Student: The target is membrane-bound hydrogenase subunit beta from Methanocorpusculum.

Its sequence is: MDEIYTPAEVVEILKAALGDSMLDSSIRVRAEGVKKRENSNIWITIHKEAIHQAVEELMKIRYPHLSCISGYDKGAKDPNLRVQYIFSLYGGIENTECMVIISTDIPKADPHIPTITDLMEGAAFTEQEKREYLGIIIDGLPPAKHRFFLPQDFPKDVYPLRKDEKRIPDSMIKNLWACGRPENRPPAPLEDE

The starting minibinder is: GHDDEDDERLFIFLHTLRKILRVYRTLRGSGDDELIRNLRYEFRVRLFFLFNFIAEIKRRRSS

Backbone model:
């Protein structure tokens, strides 16, 4: 029987546990649904080295659902990628669900983060996606036998979500579109910026 | 074999797309326009490679 904490209480617990590794926090409110019910969600920014600890501390409050890890390149000239771990806390409890978004910047010069698959096995595929789409190195995640998201013959060191020199070249996008594809394909991802 | 690998990849693609869409619906209007914009872009990238993957499967099976 675990206590249900308010979003403010969750933030204070995490702040106390993470200390200086928590760079920022906020609670954001939005109206959702037909009746415009207000939901409060937690947004936390941490040092990338604290990812594993942050997930451990969140699990001590209540075992969350990891919805996904979102990742993007902050810009062609920006030294960082950003990843955001998107959790649902209290998801099985009526009208209590609170999203917890844990964000971190990852230097492109040192693109390592720890795996959390030892804590939550369900993280494996979304971590592998970050490996394939952004070139993030996930310490402790075993090498995959094959690519899951990219074609098996996709070139090494080219990453679809990168905006820097490792991005998909325009010539490669054209070739991918030319080869045996439906007439009504979506636009190439990088052309829409 | 290849068919088992294709089925696993298709499942992972579809599962991931559903998760991103759920996250997008849950978080839009959250005050972080950059995250929302990037979730939309991530969804389109996934669709691009899903359609590429489906086309490749259909080509192999037509041979």
């Amino acid at each position: 029987m675990d206590e249900i904490y308010t979003p403010a209480e969750v933030v204070e617990i995490l702040k106390a546990a993470l200390g200086d590794s928590m760079l920022d926090s906020s609670i954001r409110v939005r109206a959702e649904g037909v009746k415009k019910r207000e939901n409060s969600n937690i947004w936390i920014t941490i040092h990338k080295e604290a990812i594993h600890q942050a997930v451990e501390e969140l699990m001590k409050i209540r075992y969350p659902h990891l919805s996904c890890i979102s990742g993007y390149d902050k810009g062609a000239k920006d030294p960082n990628l950003r990843v955001q771990y998107i959790f649902s806390l209290y998801g099985g409890i009526e009208n209590t669900e609170c999203m917890v978004i844990i964000s971190t910047d990852i230097p492109k010069a040192d693109p390592h983060i720890p795996t959390i698959t030892d804590l939550m096995e369900g993280a494996a595929f979304t971590e592998q996606e970050k490996r394939e789409y952004l070139g993030i190195i996930i310490d402790g995640l075993p090498p995959a036998k094959h690519r899951f998201f990219l074609p098996q013959d996709f070139p090494k060191d080219v990453y679809p979500l990168r905006k820097d020199e490792k991005r998909i070249p325009d010539s490669m996008i054209k070739n991918l579109w030319a080869c045996g594809r439906p007439e009504n394909r979506p636009p190439a991802p990088l052309e829409d910026e | 074999g290849h068919d088992d690998e294709d089925d696993e990849r298709l499942f992972i693609f579809l599962h991931t797309l559903r998760k991103i869409l759920r996250v997008y619906r849950t978080l839009r209007g959250s005050g972080d326009d950059e995250l929302i914009r990037n979730l939309r872009y991530e969804f389109r990238v996934r669709l691009f490679f899903l359609f590429n993957f489906i086309a490749e499967i259909k080509r192999r099976r037509s041979s």

Tutor: Every structure and binding effect here comes from computed predictions of the complex, not from measurement.

Student: The first trial takes the starting design as the baseline. True or false: R9A/I12N would boost the binder's affinity.

Tutor: False; predicted affinity goes down. On the binder's first helix, R9 hydrogen-bonds to the backbone of target F148 and L150, while I12 lies against target F125, F148 and F149. Alanine loses those bonds, and asparagine keeps only F125. Both mutations plausibly loosen the hold on this aromatic patch, so neither takes the blame alone.

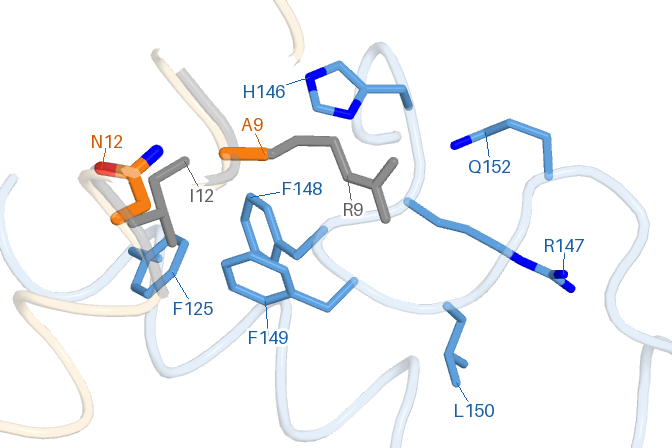
R9A/I12N near target F125, F148, F149 and L150, with old side chains gray, new ones orange and target residues blue. In every panel, a dashed line is a polar contact in that particular model; the text goes by what most predictions agree on, which may be fewer bonds.

Student: Characterise the binding outcome of E5S/R9Q.

Tutor: Predicted binding is essentially unchanged, and the baseline stays. Serine gives up E5's contact with target H146, but Q9 still touches target F148 and bonds to its backbone. That suggests position 9 can do without a positive charge.

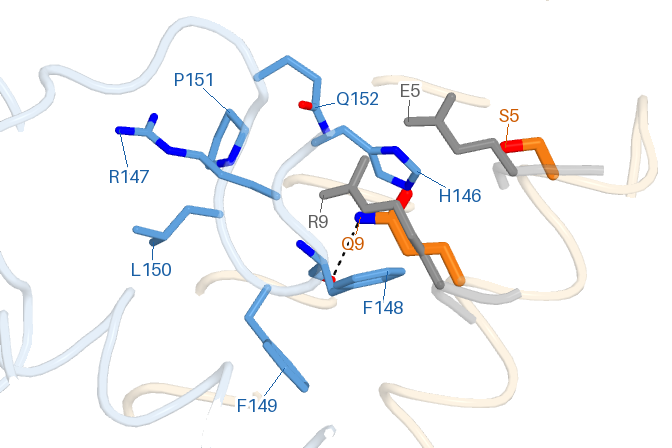
E5S/R9Q beside target H146, F148 and L150.

Student: Does R9E/D32R favour binding or disfavour it?

Tutor: It strongly disfavours it in the prediction. E9 bonds to target H146 instead of the backbone of F148 and L150. In the binder's loop, D32 has a salt bridge with target R28, which arginine turns into a meeting of like charges. Either change could be costly.

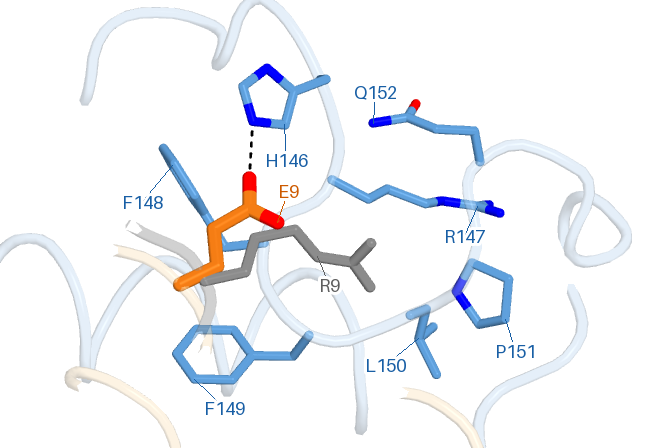
R9E with target H146, F148 and L150.

Student: True or false: Y41D/F51L would raise affinity.

Tutor: False; computed affinity stays level. On the binder's second helix, Y41 rests against target L161, P189 and L190, with backbone hydrogen bonds to the latter two. Aspartate only grazes L161, and L51 loses the contact F51 makes with target P186. These contacts appear dispensable.

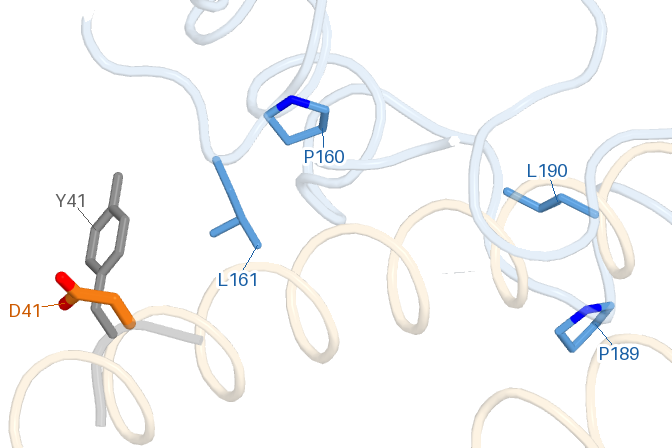
Y41D near target L161, P189 and L190.

Student: How would you characterise Y41M/N52Y?

Tutor: Binding is modelled as about the same. M41 also keeps just a faint touch on target L161, while Y52 meets target P151 and L176 in place of R181. The new aromatic contacts bring no evident net gain.

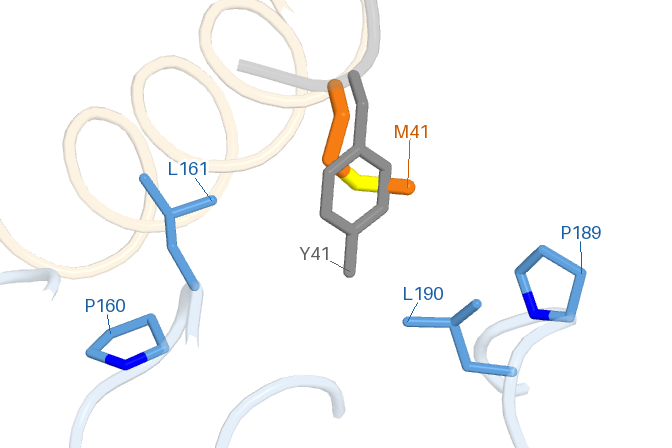
Y41M alongside target L161, P189 and L190.

Student: Is F13W/F49Y favourable for binding or unfavourable?

Tutor: Unfavourable, by prediction. W13 touches target F149 just as F13 does. Binder F49 sits among target Y133, L150, P151, F154 and P160, and tyrosine keeps all but Y133. A hydroxyl may suit that largely nonpolar pocket poorly, although the bulkier tryptophan could also matter, and binder D32 loses its salt bridge too.

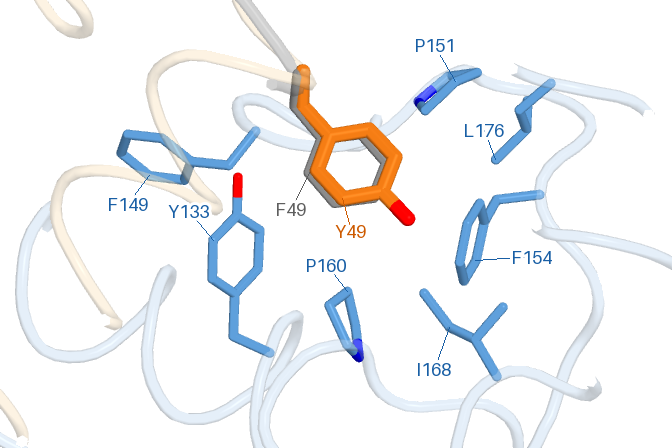
F49Y among target Y133, P151, F154 and P160.

Student: True or false: R9L/S30K would strengthen binding.

Tutor: False; expected affinity falls. L9 touches target H146 and F148, but its side chain cannot hydrogen-bond. In the binder's loop, K30 gains a salt bridge with target E32, while the bonds from binder D32 to target R28 and from binder T26 to target R30 disappear. The new ion pair apparently cannot cover the losses.

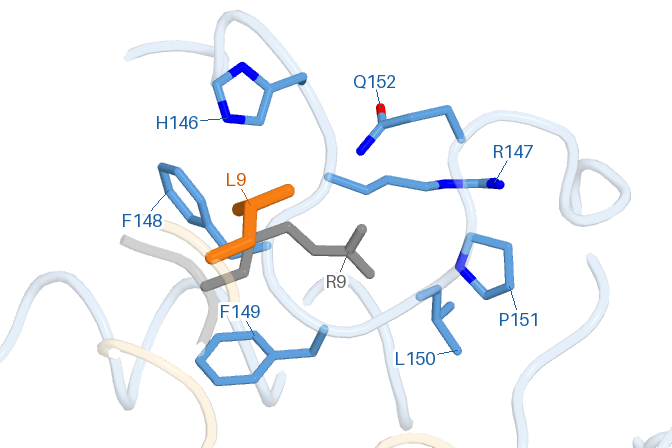
R9L next to target H146, F148 and L150.

Student: What is the binding outcome of K19R/R25K?

Tutor: No real change is predicted, so the starting design remains the baseline. On the first helix, K19 only brushes the target, whereas R19 hydrogen-bonds to the backbone of target L66 and S67. Binder position 25 has no lasting contact either way. The contacts don't explain why the added bonds earn nothing.

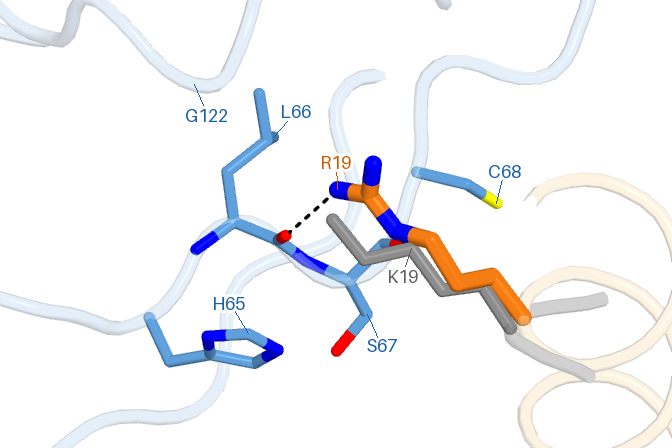
K19R near target H65, L66 and S67.

Student: Does R28E/V45F help binding or hinder it?

Tutor: It hinders predicted binding. In the binder's loop, E28 gains a backbone hydrogen bond with target R30. On the second helix, V45 fits against target Y133, L161 and P189, and phenylalanine trades Y133 for P160. The ring may be too large there, though the loop's charge reversal could also contribute.

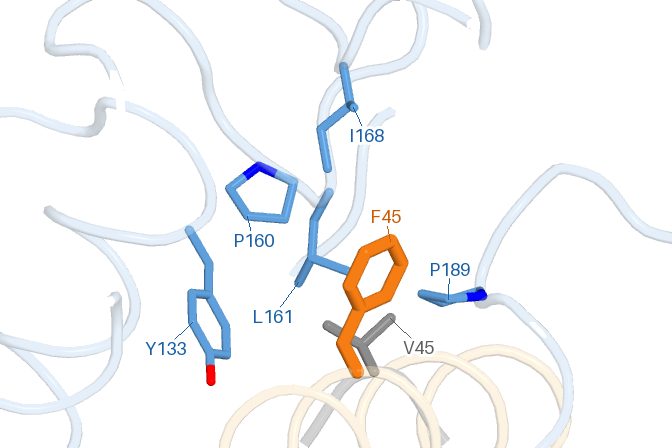
V45F with target Y133, P160, L161 and P189.

Student: True or false: T16Q/K19R would boost affinity.

Tutor: True, predicted affinity goes up, and this becomes the baseline. T16, on the first helix, hardly reaches the target, but the longer glutamine lies against target F125, E129 and F149. R19 bonds to the backbone of target L66, S67 and G122 and touches T126. Since K19R brings no gain alongside R25K, Q16 seems important, alone or in cooperation with R19.

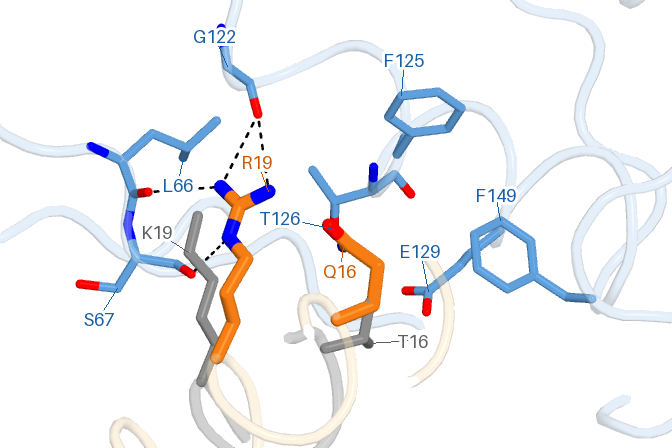
T16Q/K19R with target L66, S67, G122, F125, E129 and F149.

Student: Characterise the effect of R19L/N52Y.

Tutor: Binding is impaired in the model. Leucine loses R19's backbone bonds and only skims target S67, while Y52 settles against target P151, L176 and G180. N52Y is tolerated alongside Y41M, so suspicion falls on placing a nonpolar residue opposite the target's polar backbone groups.

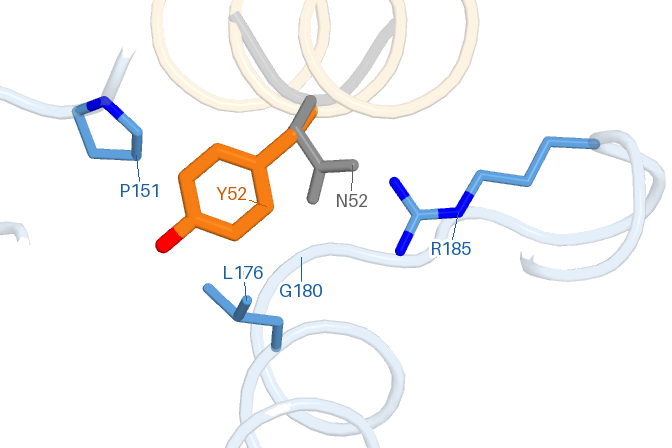
N52Y beside target P151, L176 and G180.

Student: Does E34F/F48A favour binding or disfavour it?

Tutor: The prediction is that it disfavours it. Both sit on the second helix. F34 still touches target Y72 but loses E34's hydrogen bond to it. A48 stays near target L176 and W177 but lacks F48's reach to P189. The missing bond, the smaller hydrophobic surface or both could be responsible.

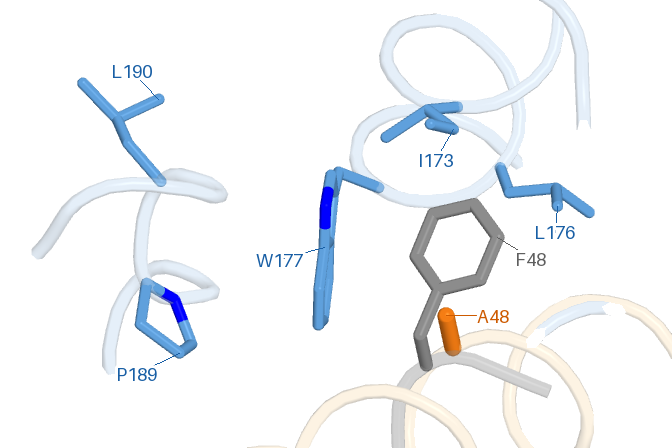
F48A near target L176, W177 and P189.

Student: True or false: R19K/R59A would increase affinity.

Tutor: False; modelled affinity holds level, and the baseline is kept. Lysine loses the bonds to target L66, S67 and G122, and A59 gives up only a glancing contact with target C179. Again R19's bonds seem to count for little. As lysine is tolerated and leucine may not be, a long, positive side chain could be what matters.

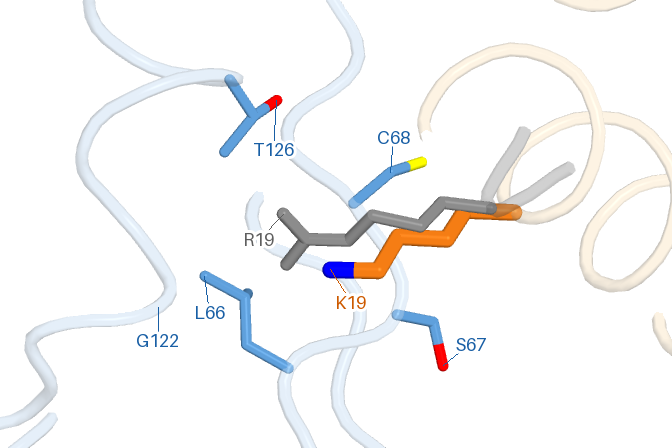
R19K facing target L66, S67 and G122.

Student: Describe the binding outcome of Q16M/N38F.

Tutor: Predicted binding is greatly impaired. M16 keeps target F149 and gains T126, but leaves F125 and E129. On the second helix, F38 touches target Y72 as N38 does. Both mutations replace an amide with a hydrophobic group, which may suit these partly polar surroundings badly, but their effects can't be separated.

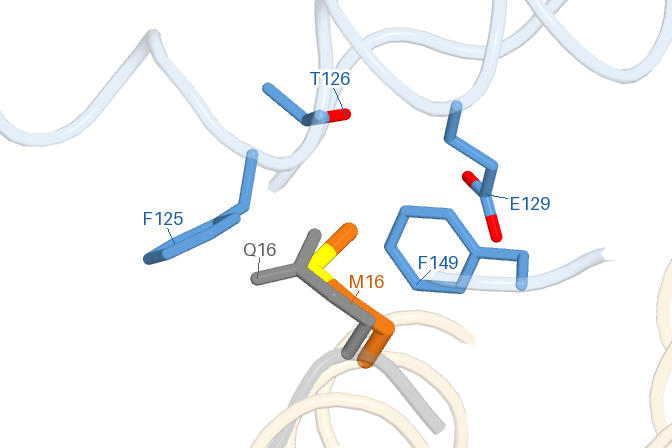
Q16M among target F125, T126, E129 and F149.

Student: Does E8F/R9Q work for binding or against it?

Tutor: For it, according to the prediction, and the pair joins the baseline. E8 scarcely meets the target, whereas F8 extends the first helix's contact with target F125 and F148. Q9 bonds to the F148 backbone, and binder Q16 gains a hydrogen bond to target E129. R9Q is neutral alongside E5S, so the added aromatic contact is the likelier source of the gain.

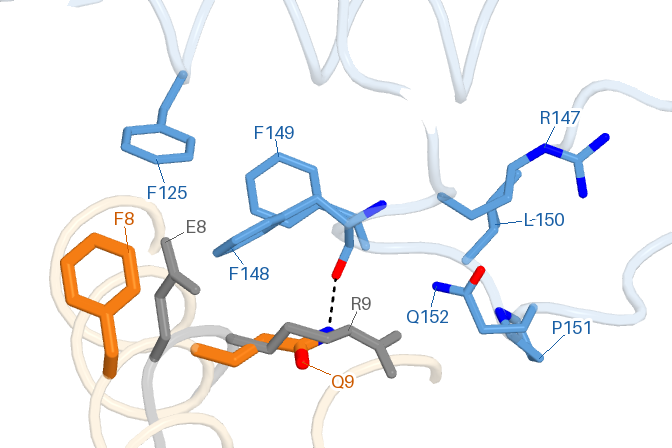
E8F/R9Q beside target F125, F148 and L150.

Student: True or false: Q16Y/R28Y would tighten binding.

Tutor: False; computed affinity drops sharply. Y16 loses the hydrogen bond to target E129 and bonds to the backbone of T126 instead, while binder R19 loses hold of target G122 and T126. Y28 adds a backbone bond with target R30. Both trials replacing Q16 fare very poorly and lose its E129 contact, which suggests a specific fit for glutamine, though each includes another mutation.

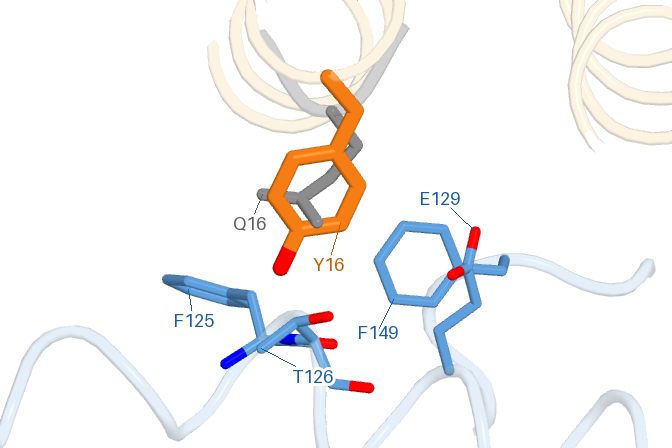
Q16Y with target F125, T126, E129 and F149.

Student: Characterise the outcome of Y41K/R46L.

Tutor: Predicted binding improves, and both mutations are carried forward. R46, on the second helix, forms a salt bridge with target E129 but also sits close to the positive K130. Leucine avoids that repulsion and nestles against target Y133 and F149. K41 still touches target L161, despite the like charge of target K163 nearby. Position 41 seems indifferent in earlier trials, so I infer that L46 contributes more.

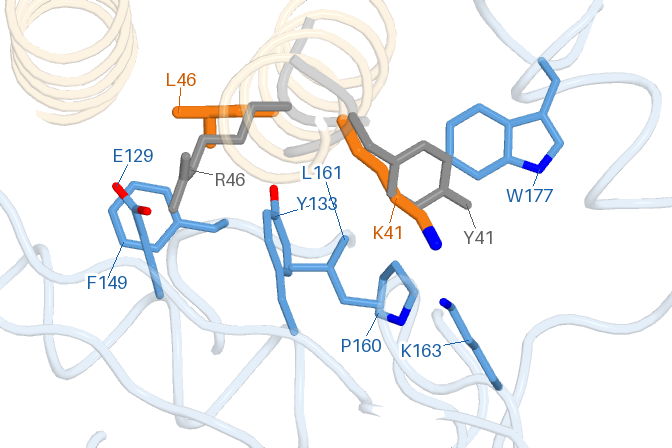
Y41K/R46L near target E129, Y133, F149, L161 and K163.

Student: Does G29Y/F48Y favour binding or disfavour it?

Tutor: Neither, it seems from the prediction, so the baseline stands. Y29, in the binder's loop, only brushes target R30 and A31. Y48 leaves target L176 for W177 and the stretch from P186 to P189, while binder T26 loses its bond with target R30. A broader contact need not be a better one.

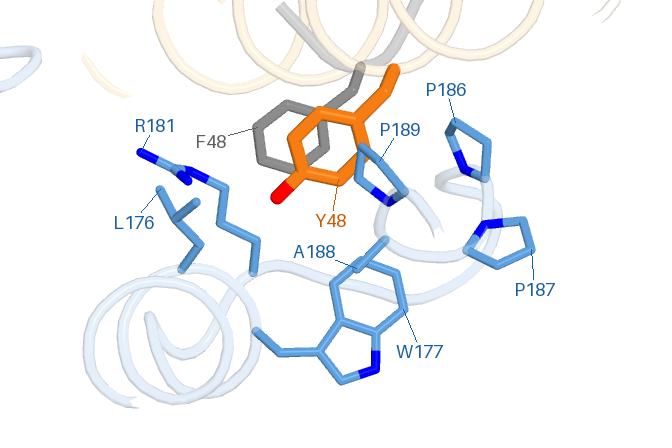
F48Y alongside target L176, W177, P186 and P189.

Student: Which design is best overall?

Tutor: The one carrying E8F/R9Q/T16Q/K19R/Y41K/R46L. It is predicted to bind far better than the start, with a confidently modelled interface.

Its sequence is: GHDDEDDFQLFIFLHQLRRILRVYRTLRGSGDDELIRNLRKEFRVLLFFLFNFIAEIKRRRSS

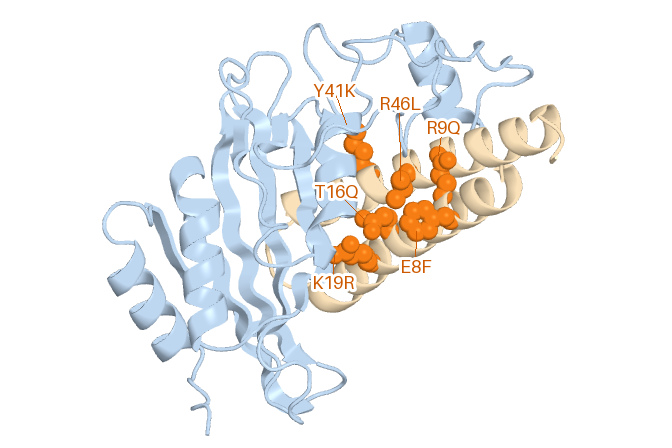
The whole final complex, with the target pale blue, the binder pale orange and side chains that differ from the start as orange spheres.

Student: What does this target want from a binder?

Tutor: The mutations come in pairs, so single-position preferences are inferences. On the binder's first helix, the predictions favour hydrophobic F8, I12 and F13 against the patch formed by target F125, F148 and F149. They also favour a side chain at 9 that hydrogen-bonds to the target backbone, glutamine at 16 reaching target E129, and arginine or lysine at 19.

On the second helix, they favour nonpolar V45, L46 and F49 around target Y133, and probably an aromatic residue at 48. Binder E34, N38 and E42 give a polar face toward target S70, G71 and Y72, and in the loop an acidic D32 complements target R28. Binder V23, L27 and L35 cover a hydrophobic surface around target I86, though no trial varies them.

The predictions argue against a positive charge at binder position 32, methionine or tyrosine at 16, added polarity at 12 or 49, a large ring at 45, and nonpolar replacements at 9, 19, 34 or 38. Positions 41 and 52 look tolerant, and extra contacts there bring little predicted benefit.